The target is human Alsin (ALS2).

Target sequence: GYIASLHELATTERRFYSKLSDIKSQILRPLLSLENLGTTTTVQLLQEVASRFSKLCYLIGQHGASLSSFLHGVKEARSLVILKHSSLFLDSYTEYCTSITNFLVMGGFQLLAKPAIDFLNKNQELLQDLSEVNDENTQLMEILNTLFFLPIRRLHNYAKVLLKLATCFEVASPEYQKLQDSSSCYECLALHLGRK

Starting antibody Fv, numbered sequentially along each chain: VH: EVQLVESGAEVKKPGSSVKVSCKASGGTFREYFISWVRQAPGQGPEWMGGISPVYGSAKYAPKFQGRVTITADDFAGTVYMELSSLRSEDTAMYYCARESWMGDYFDYWGKGTTVTVSS VL: QSVLTQPPSVSAAPGQKVTISCSGSSSNIGNKHVNWYQQLPGTAPKLLIYDNERRPSGIPDRFSGSKSGTSATLGITGLQTGDEANYYCGTWDSSLSAGYVFGGGTKLTVL

The predicted pose of the binder on its target:
């Protein structure tokens, strides 16, 4: 039912937050602390990626905390954050996707200097584990691409959960319509960002 | 450029309460964790607590738990700090500060506002 | 009593070098990034060093930071009279319901 779907959303959101937080702390922050990453342009683009990734990670962490508070009765019963603040969420995803796309179009991780490439190679097992790539023969660049597009893949999951929640209401109800409209927004964005 | 602006200085009597506000201009405010930090004369800064305005969730330093309330008006883009049961030791400069998403540091600080507690 | 311990003062002549220490514990400096703030007389604190060693835009490279174990160090070379200020370390601490803590501060005097 409705509560079971909310528990699923809360559980998966906390798990996803943990994964993004690990990517930020174990990959992005150490990588950006290296003295020689590449050209000025490459460094600026990567810094923008890290900034937008970190904003998204923050928002997802707060969303997970809010869901937990709601389910344990700590907060008043209110609409889901992904319904109430959907424009903030969707804008953050768009900003992130733009940043990673700009970075990759300019050559991406292949243009990083040797110390950065060495760091990434040294951490290839961690990168593979975080990206959930099952084939151990997958090359580093493919692992990195998979890893940094994980947030975009999550949009499809939000769309699916919103539809699942909608089935708990009568089709003619305002609740059903809001959940269905929101699901369509997340799915439409996921398809748009996936084409880039 | 982001600028944080606290409300004006206040003079209060012991036992009363004070409510200080913080607004931002030149950037986004509601998407960040906003903290209140105070600094008594001649002493170091002291974190009081903070809030995520979008989510309305506040966190407090143990020393101030029970006396401080931090709230946000997300529509107005304003964060508030209310400190109750004032004592002379609460005389200090009070700052709002914005936490960066990348790390756990305060990248922008307001100019501060003085709260003086005297009889 | 501050959770993070700093020397109360340091001094040196213009052009010289100083270091300012910050001692903490495993619940703060030992597992969190350390930040440094400069407070010039009559002003709000300003971020000087973040993530142990990184400088924000506009901070000259004569300011440096490092961390080892449960201690952090701020280094300042080529001292100028404009560097006279109070310097504070800061970091999150997980032992007290995840609060932010500052050092008591170090007053730098440039002779």
């Amino acid at each position: 039912g409705y509560i079971a779907s909310l528990h699923e959303l809360a559980t998966t959101e906390r798990r996803f937050y943990s994964k993004l937080s690990d990517i930020k702390s174990q990959i992005l922050r150490p990588l950006l602390s290296l003295e020689n990453l590449g050209t000025t342009t490459t460094v600026q683009l990567l810094q923008e990626v890290a900034s937008r990734f970190s904003k998204l990670c923050y928002l997802i962490g707060q969303h997970g905390a809010s869901l937990s508070s709601f389910l344990h009765g700590v907060k008043e019963a209110r609409s889901l954050v992904i319904l109430k603040h959907s424009s903030l969420f969707l804008d953050s995803y768009t900003e992130y996707c733009t940043s990673i796309t700009n970075f990759l179009v300019m050559g991406g991780f292949q243009l990083l200097a040797k110390p950065a490439i060495d760091f990434l190679n040294k951490n290839q097992e961690l990168l593979q584990d975080l990206s959930e790539v099952n084939d151990e023969n997958t090359q580093l660049m493919e692992i990195l691409n998979t890893l940094f597009f994980l947030p975009i893949r999550r949009l499809h999951n939000y769309a699916k959960v919103l539809l699942k929640l909608a089935t708990c209401f009568e089709v003619a109800s305002p609740e059903y319509q809001k959940l269905q409209d929101s699901s369509s927004c997340y799915e439409c964005l996921a398809l748009h960002l996936g084409r880039k | 450029e982001v600028q944080l602006v606290e409300s004006g200085a206040e003079v209060k009597k012991p036992g009363s309460s004070v409510k200080v506000s913080c607004k931002a201009s030149g950037g986004t405010f509601r998407e960040y964790f906003i903290s209140w930090v105070r600094q008594a004369p001649g002493q170091g800064p002291e974190w009081m607590g903070g809030i995520s305005p979008v989510y309305g969730s506040a966190k407090y330093a143990p020393k101030f738990q029970g006396r401080v309330t931090i709230t946000a008006d997300d529509f107005a883009g304003t964060v508030y700090m209310e400190l109750s049961s004032l004592r002379s030791e609460d005389t200090a400069m009070y700052y709002c500060a914005r936490e960066s998403w990348m790390g756990d540091y305060f990248d922008y600080w307001g100019k501060g506002t003085t709260v003086t507690v005297s009889s | 009593q501050s959770v993070l311990t700093q020397p109360p003062s340091v001094s040196a002549a213009p052009g010289q070098k100083v270091t300012i220490s910050c001692s903490g514990s495993s619940s703060n400096i030992g597992n969190k990034h350390v930040n440094w703030y400069q407070q010039l007389p009559g002003t709000a604190p300003k971020l000087l060093i973040y993530d142990n060693e990184r400088r924000p835009s506009g901070i000259p490279d004569r300011f440096s930071g490092s961390k080892s174990g449960t201690s952090a160090t701020l280094g300042i070379t080529g001292l100028q009279t404009g560097d006279e200020a109070n310097y504070y370390c800061g970091t999150w601490d997980s032992s007290l319901s995840a609060g932010y803590v500052f050092g008591g501060g170090t007053k730098l005097t440039v002779l």

Every structure and outcome here reflects how a structure prediction model sees the interface, and none is a laboratory measurement.

What does H:p.Met102Phe do? H:Met102 sits in CDR-H3 and rests against Alsin's Arg29 and Ala50. (H: marks the heavy chain and L: the light; residues without a prefix are Alsin's.)

Prediction: The change is tolerated, ranking about level with the start, which remains the baseline. The ring keeps both contacts and reaches Leu28 and Leu32, and a backbone hydrogen bond forms with Arg29. Elsewhere, H:Asp104 gains a salt bridge to Arg29, while H:Tyr55 trades its hydrogen bond to Leu59 for packing. The added contacts bring no clear benefit.

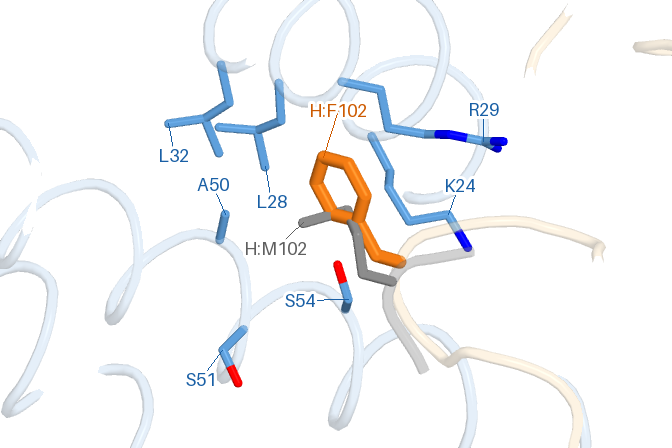
H:p.Met102Phe near Leu28, Arg29, Leu32 and Ala50, with the old side chain gray, the new one orange and Alsin's residues blue. Here and below, any dashes link polar atoms that lie close in one sampled model; the description keeps to bonds found in a majority of the models.

How does a different ring, H:p.Met102His, fare in the methionine's place beside Arg29 and Ala50?

Prediction: This variant is far less likely to bind, by the model, which cannot place it reliably. Histidine is probably too polar for a patch made of leucines, alanine and the hydrocarbon stem of an arginine.

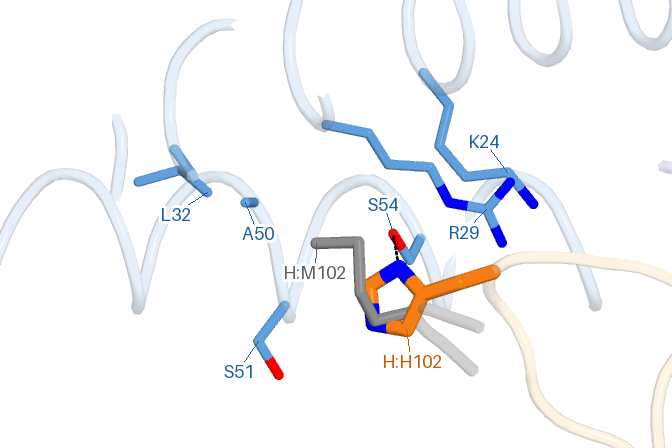
H:p.Met102His with Lys24, Arg29, Leu32 and Ala50.

And what if H:p.Met102Trp presents an indole to those same neighbors?

Prediction: The variant ranks higher and becomes the baseline. H:Trp102 lies against Lys24 and Arg29 and makes a backbone hydrogen bond with Lys24. A broad aromatic face plausibly suits these long, positively charged side chains, and the smaller ring of phenylalanine may fall short of Lys24.

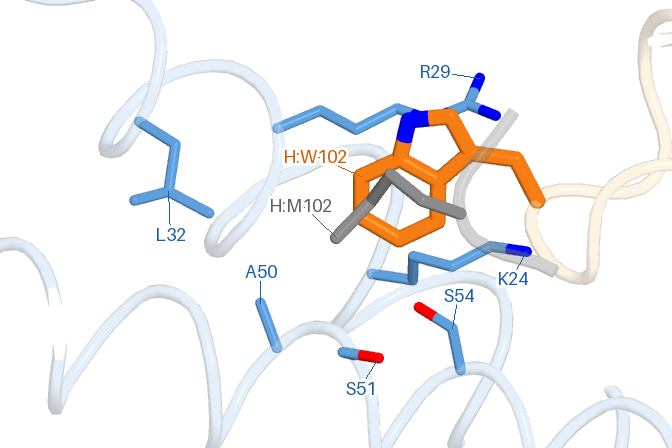
H:p.Met102Trp among Lys24, Arg29, Leu32 and Ala50.

What happens when H:p.Arg30Ser is paired with H:p.Trp102Thr? H:Arg30, in CDR-H1, only grazes His85 and Leu88, while H:Trp102 engages Lys24 and Arg29.

Prediction: The pair is predicted to diminish binding sharply, and no dependable complex emerges. Losing the large hydrophobic side chain at H:102 is a likely cause, though the effect of removing the arginine cannot be separated from it.

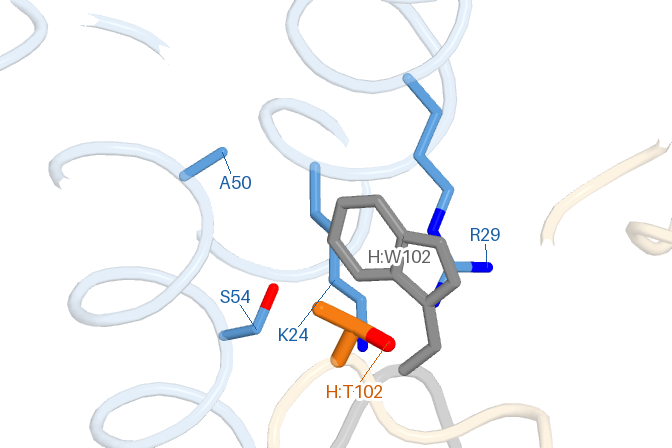
H:p.Trp102Thr beside Lys24, Arg29, Ala50 and Ser54.

H:Tyr32, also in CDR-H1, makes glancing contact with Tyr58. What follows from H:p.Tyr32Lys?

Prediction: The variant ranks far lower, with its position on Alsin uncertain. So faint a contact does not explain the drop. The tyrosine may support the loop's shape, or a new positive charge may be unwelcome near a target surface rich in basic residues.

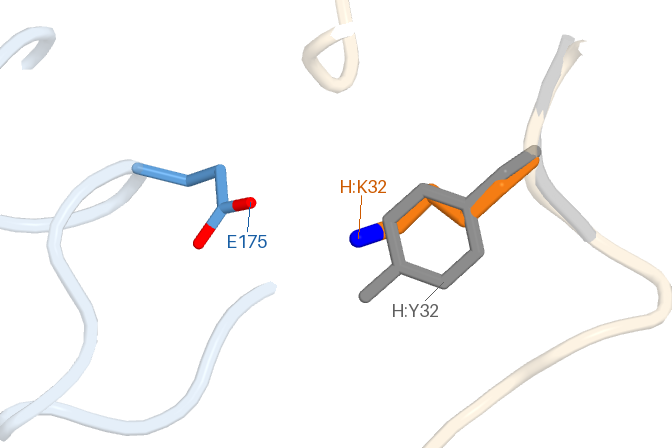
H:p.Tyr32Lys with Glu175, the previous binder superimposed on the new pose.

What of two conservative changes, H:p.Glu31Gln and H:p.Tyr32Phe? H:Glu31 forms a salt bridge with Lys55 and leans on Leu88, while H:Tyr32 brushes Tyr58.

Prediction: Together they are predicted to be severely damaging, leaving no trustworthy binding geometry. Both side chains keep roughly their shape, but one loses its charge and the other its hydroxyl. The salt bridge is the natural suspect, although this variant does not isolate it.

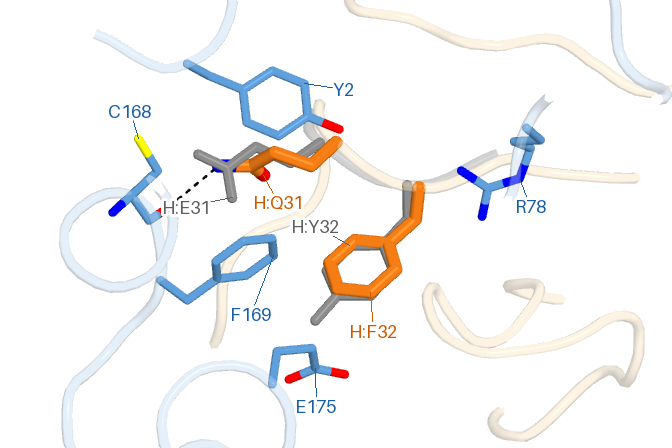
H:p.Glu31Gln and H:p.Tyr32Phe with Tyr2, Arg78, Cys168, Phe169 and Glu175, the previous binder superimposed on the new pose.

How does the interface respond to H:p.Tyr32Trp with H:p.Val54Met? The tyrosine lies at the edge of Tyr58. H:Val54, in CDR-H2, nestles against His85 and Leu88 and has a backbone hydrogen bond with His85.

Prediction: By the model, binding becomes much less likely, and the complex is too uncertain to read contacts from. Both replacements are larger, so crowding is possible. Each of these variants altering H:Tyr32 fares badly, though only the lysine is tested alone.

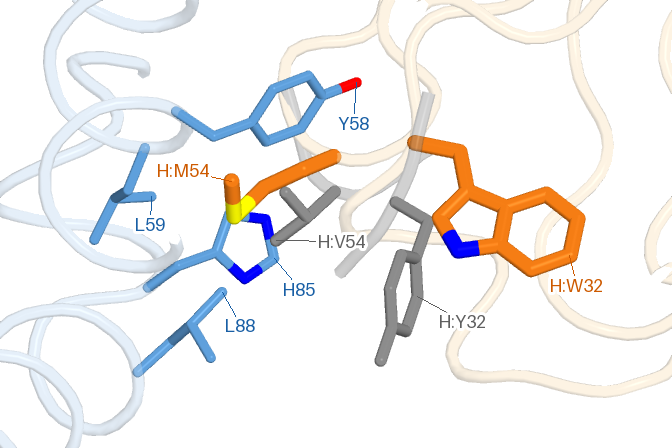
H:p.Val54Met and H:p.Tyr32Trp near Tyr58, Leu59, His85 and Leu88.

Where does a variant combining H:p.Phe33Ala, H:p.Val54Ile and L:p.Glu53Lys land? H:Phe33, in CDR-H1, meets Tyr58 through packing and a backbone hydrogen bond. H:Val54 touches His85 and Leu88, and L:Glu53, in CDR-L2, has no consistent partner.

Prediction: The combination is predicted to boost binding, and all three changes enter the baseline. H:Ala33 keeps both interactions with Tyr58, so these need no ring. H:Ile54 loses the backbone hydrogen bond to His85 but extends its packing to Val81, and L:Lys53 just reaches Ser33. Framework residue H:Asp74 also gains a salt bridge to Lys84, plus a hydrogen bond and packing with His85. Fuller contact in this region may explain the gain, but no single change can be credited.

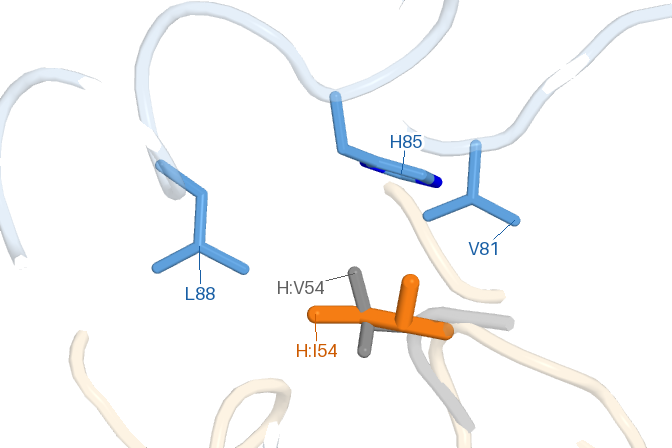
H:p.Val54Ile against Val81, His85 and Leu88.

What do H:p.Tyr55Gln and H:p.Gly103Gln do together? H:Tyr55, in CDR-H2, hydrogen-bonds to the Leu59 backbone and sits among Gln62, His63, Ser66, Val81 and Phe89. H:Gly103, in CDR-H3, skims Arg29.

Prediction: The ranking hardly moves, and the baseline stands. H:Gln55 retains only Ser66, but H:Gln103 now meets Tyr58, H:Trp101 adds Ser51, and H:Ile54 shifts from Leu88 to Leu59 and Gln62. CDR-H1 gives up contacts with His85 and Leu88. Gains and losses may roughly cancel.

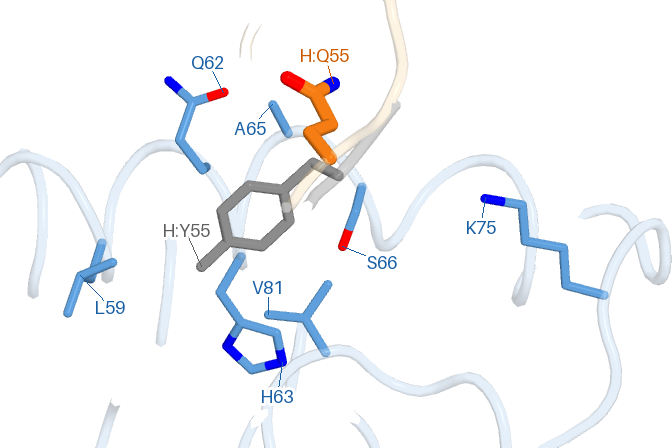
H:p.Tyr55Gln with Leu59, Gln62, His63, Ser66 and Val81.

What is the effect of H:p.Glu31Met alone, replacing the glutamate that pairs with Lys55 and touches Leu88?

Prediction: It ranks far below the baseline, without a convincing docked arrangement. Methionine could offer packing to Leu88 but no charge to Lys55. Taken with the earlier glutamine variant, this suggests that the negative charge is what matters at H:31.

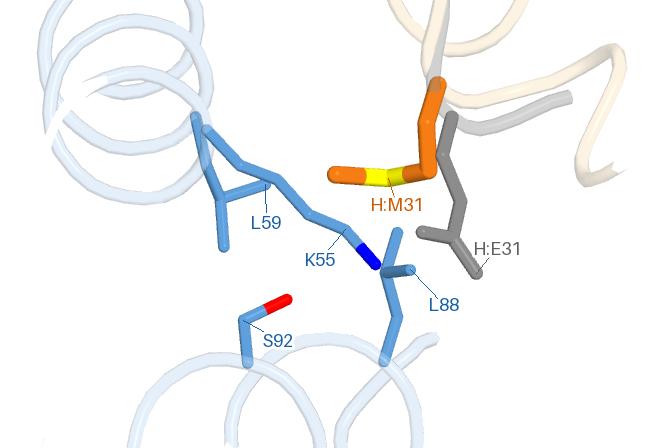
H:p.Glu31Met beside Lys55, Leu59, Leu88 and Ser92.

In CDR-L2, L:Asp51 makes a salt bridge with Arg29. How does L:p.Asp51Gln compare?

Prediction: The change is predicted to be strongly damaging. The glutamine scarcely reaches Arg29, and H:Trp101 and H:Trp102 both lose their backbone hydrogen bonds with Lys24. H:Asp104 picks up a salt bridge to Arg29, apparently an inadequate substitute. The original pairing may help seat CDR-H3.

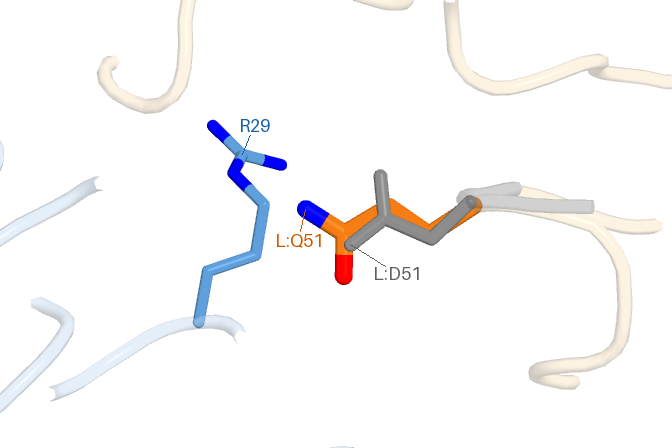
L:p.Asp51Gln and Alsin's Arg29.

What results from H:p.Arg30Asp with H:p.Ala33Phe? In this baseline, H:Arg30 hydrogen-bonds to His85, and H:Ala33 holds Tyr58 through packing and a backbone hydrogen bond.

Prediction: The model finds this variant much less likely to bind and settles on no reliable placement. Because earlier baselines accommodate H:Phe33, suspicion falls on the charge reversal at H:30, although the ring might fit less well now that H:Ile54 is present.

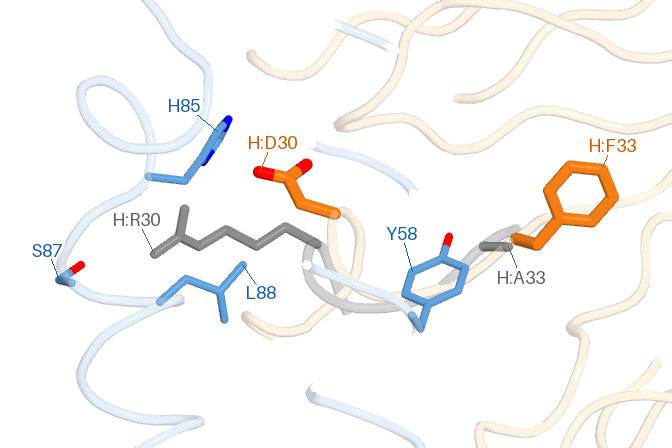
H:p.Ala33Phe and H:p.Arg30Asp with Tyr58, His85, Ser87 and Leu88.

How do H:p.Tyr55Phe and L:p.His33Tyr fare? H:Tyr55 bonds to the Leu59 backbone from its pocket between Gln62, His63, Ser66, Val81 and Phe89. L:His33, in CDR-L1, hydrogen-bonds to Arg29.

Prediction: The pair is predicted to be advantageous, and both changes join the baseline. Each exchanges a hydrogen bond for packing: H:Phe55 keeps its neighbors and rests on Leu59, while L:Tyr33 lies against Arg29. The pocket may prefer a ring without a hydroxyl, or the arginine a larger aromatic partner; the two effects are not separated.

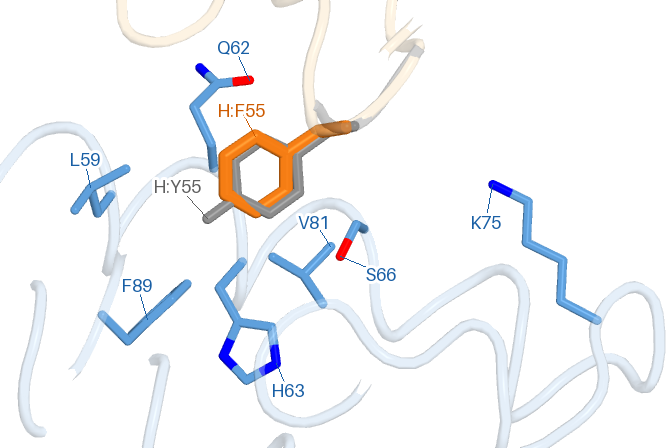
H:p.Tyr55Phe among Leu59, Gln62, His63, Ser66, Val81 and Phe89.

What about H:p.Phe55Asn, H:p.Trp101Phe and L:p.Tyr33Gln? H:Phe55 fills the pocket just described, and L:Tyr33 flanks Arg29. H:Trp101, in CDR-H3, covers Ser54, Lys55 and Tyr58, with a backbone hydrogen bond to Lys24.

Prediction: This variant ranks lower and is not carried forward. H:Phe101 preserves the tryptophan's contacts, but H:Asn55 reaches only Ser66 and Gln62, hydrogen-bonding to the latter, and L:Gln33 nearly loses Arg29. H:Asp74 also gives up its polar links to Lys84 and His85, although H:Arg30 gains Ser87 and Leu88. Reduced aromatic packing is a plausible cause, with no one change singled out.

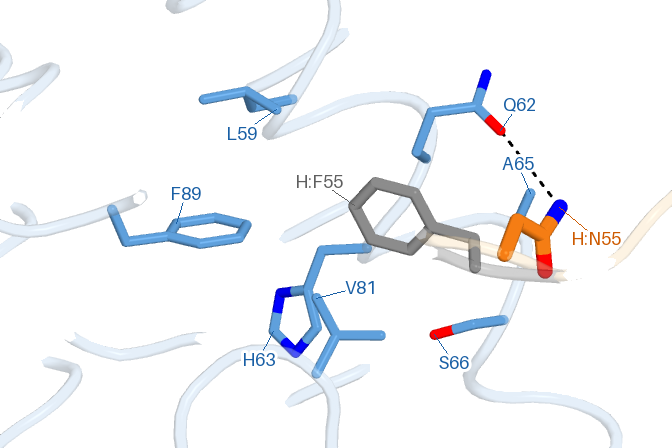
H:p.Phe55Asn with Leu59, Gln62, His63, Ser66, Val81 and Phe89.

The best design overall ranks far higher than the start and has a confidently predicted interface. It carries H:p.Phe33Ala, H:p.Val54Ile, H:p.Tyr55Phe, H:p.Met102Trp, L:p.His33Tyr and L:p.Glu53Lys.

Its sequence: VH: EVQLVESGAEVKKPGSSVKVSCKASGGTFREYAISWVRQAPGQGPEWMGGISPIFGSAKYAPKFQGRVTITADDFAGTVYMELSSLRSEDTAMYYCARESWWGDYFDYWGKGTTVTVSS VL: QSVLTQPPSVSAAPGQKVTISCSGSSSNIGNKYVNWYQQLPGTAPKLLIYDNKRRPSGIPDRFSGSKSGTSATLGITGLQTGDEANYYCGTWDSSLSAGYVFGGGTKLTVL

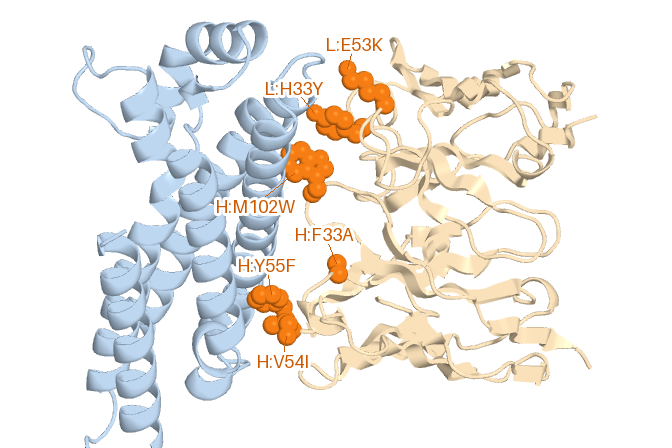
The whole final complex, with Alsin pale blue, the antibody pale orange and the side chains that differ from the start as orange spheres.

So what does Alsin want from a binder? The predictions most clearly favor acidic side chains at H:31 and L:51, opposite Lys55 and Arg29, and tryptophan at H:102, which in the final complex spans Lys24, Leu28, Arg29, Leu32 and Ala50. They also favor keeping H:Tyr32, despite its slight contact.

With less certainty, because the changes come in groups, they favor phenylalanine at H:55 in the pocket by Leu59 and Phe89, isoleucine at H:54 against Val81, His85 and Leu88, and tyrosine at L:33 beside Arg29. The same caution applies to keeping H:Arg30 near His85 and an aromatic residue at H:101 over Lys55 and Tyr58. Alanine suffices at H:33, and lysine at L:53 finds a partner in Glu35 in the final complex.

The predictions argue against neutralizing H:Glu31 or L:Asp51, placing a small or polar side chain at H:102, or assuming that a CDR-H1 residue is free to change because it hardly touches the target.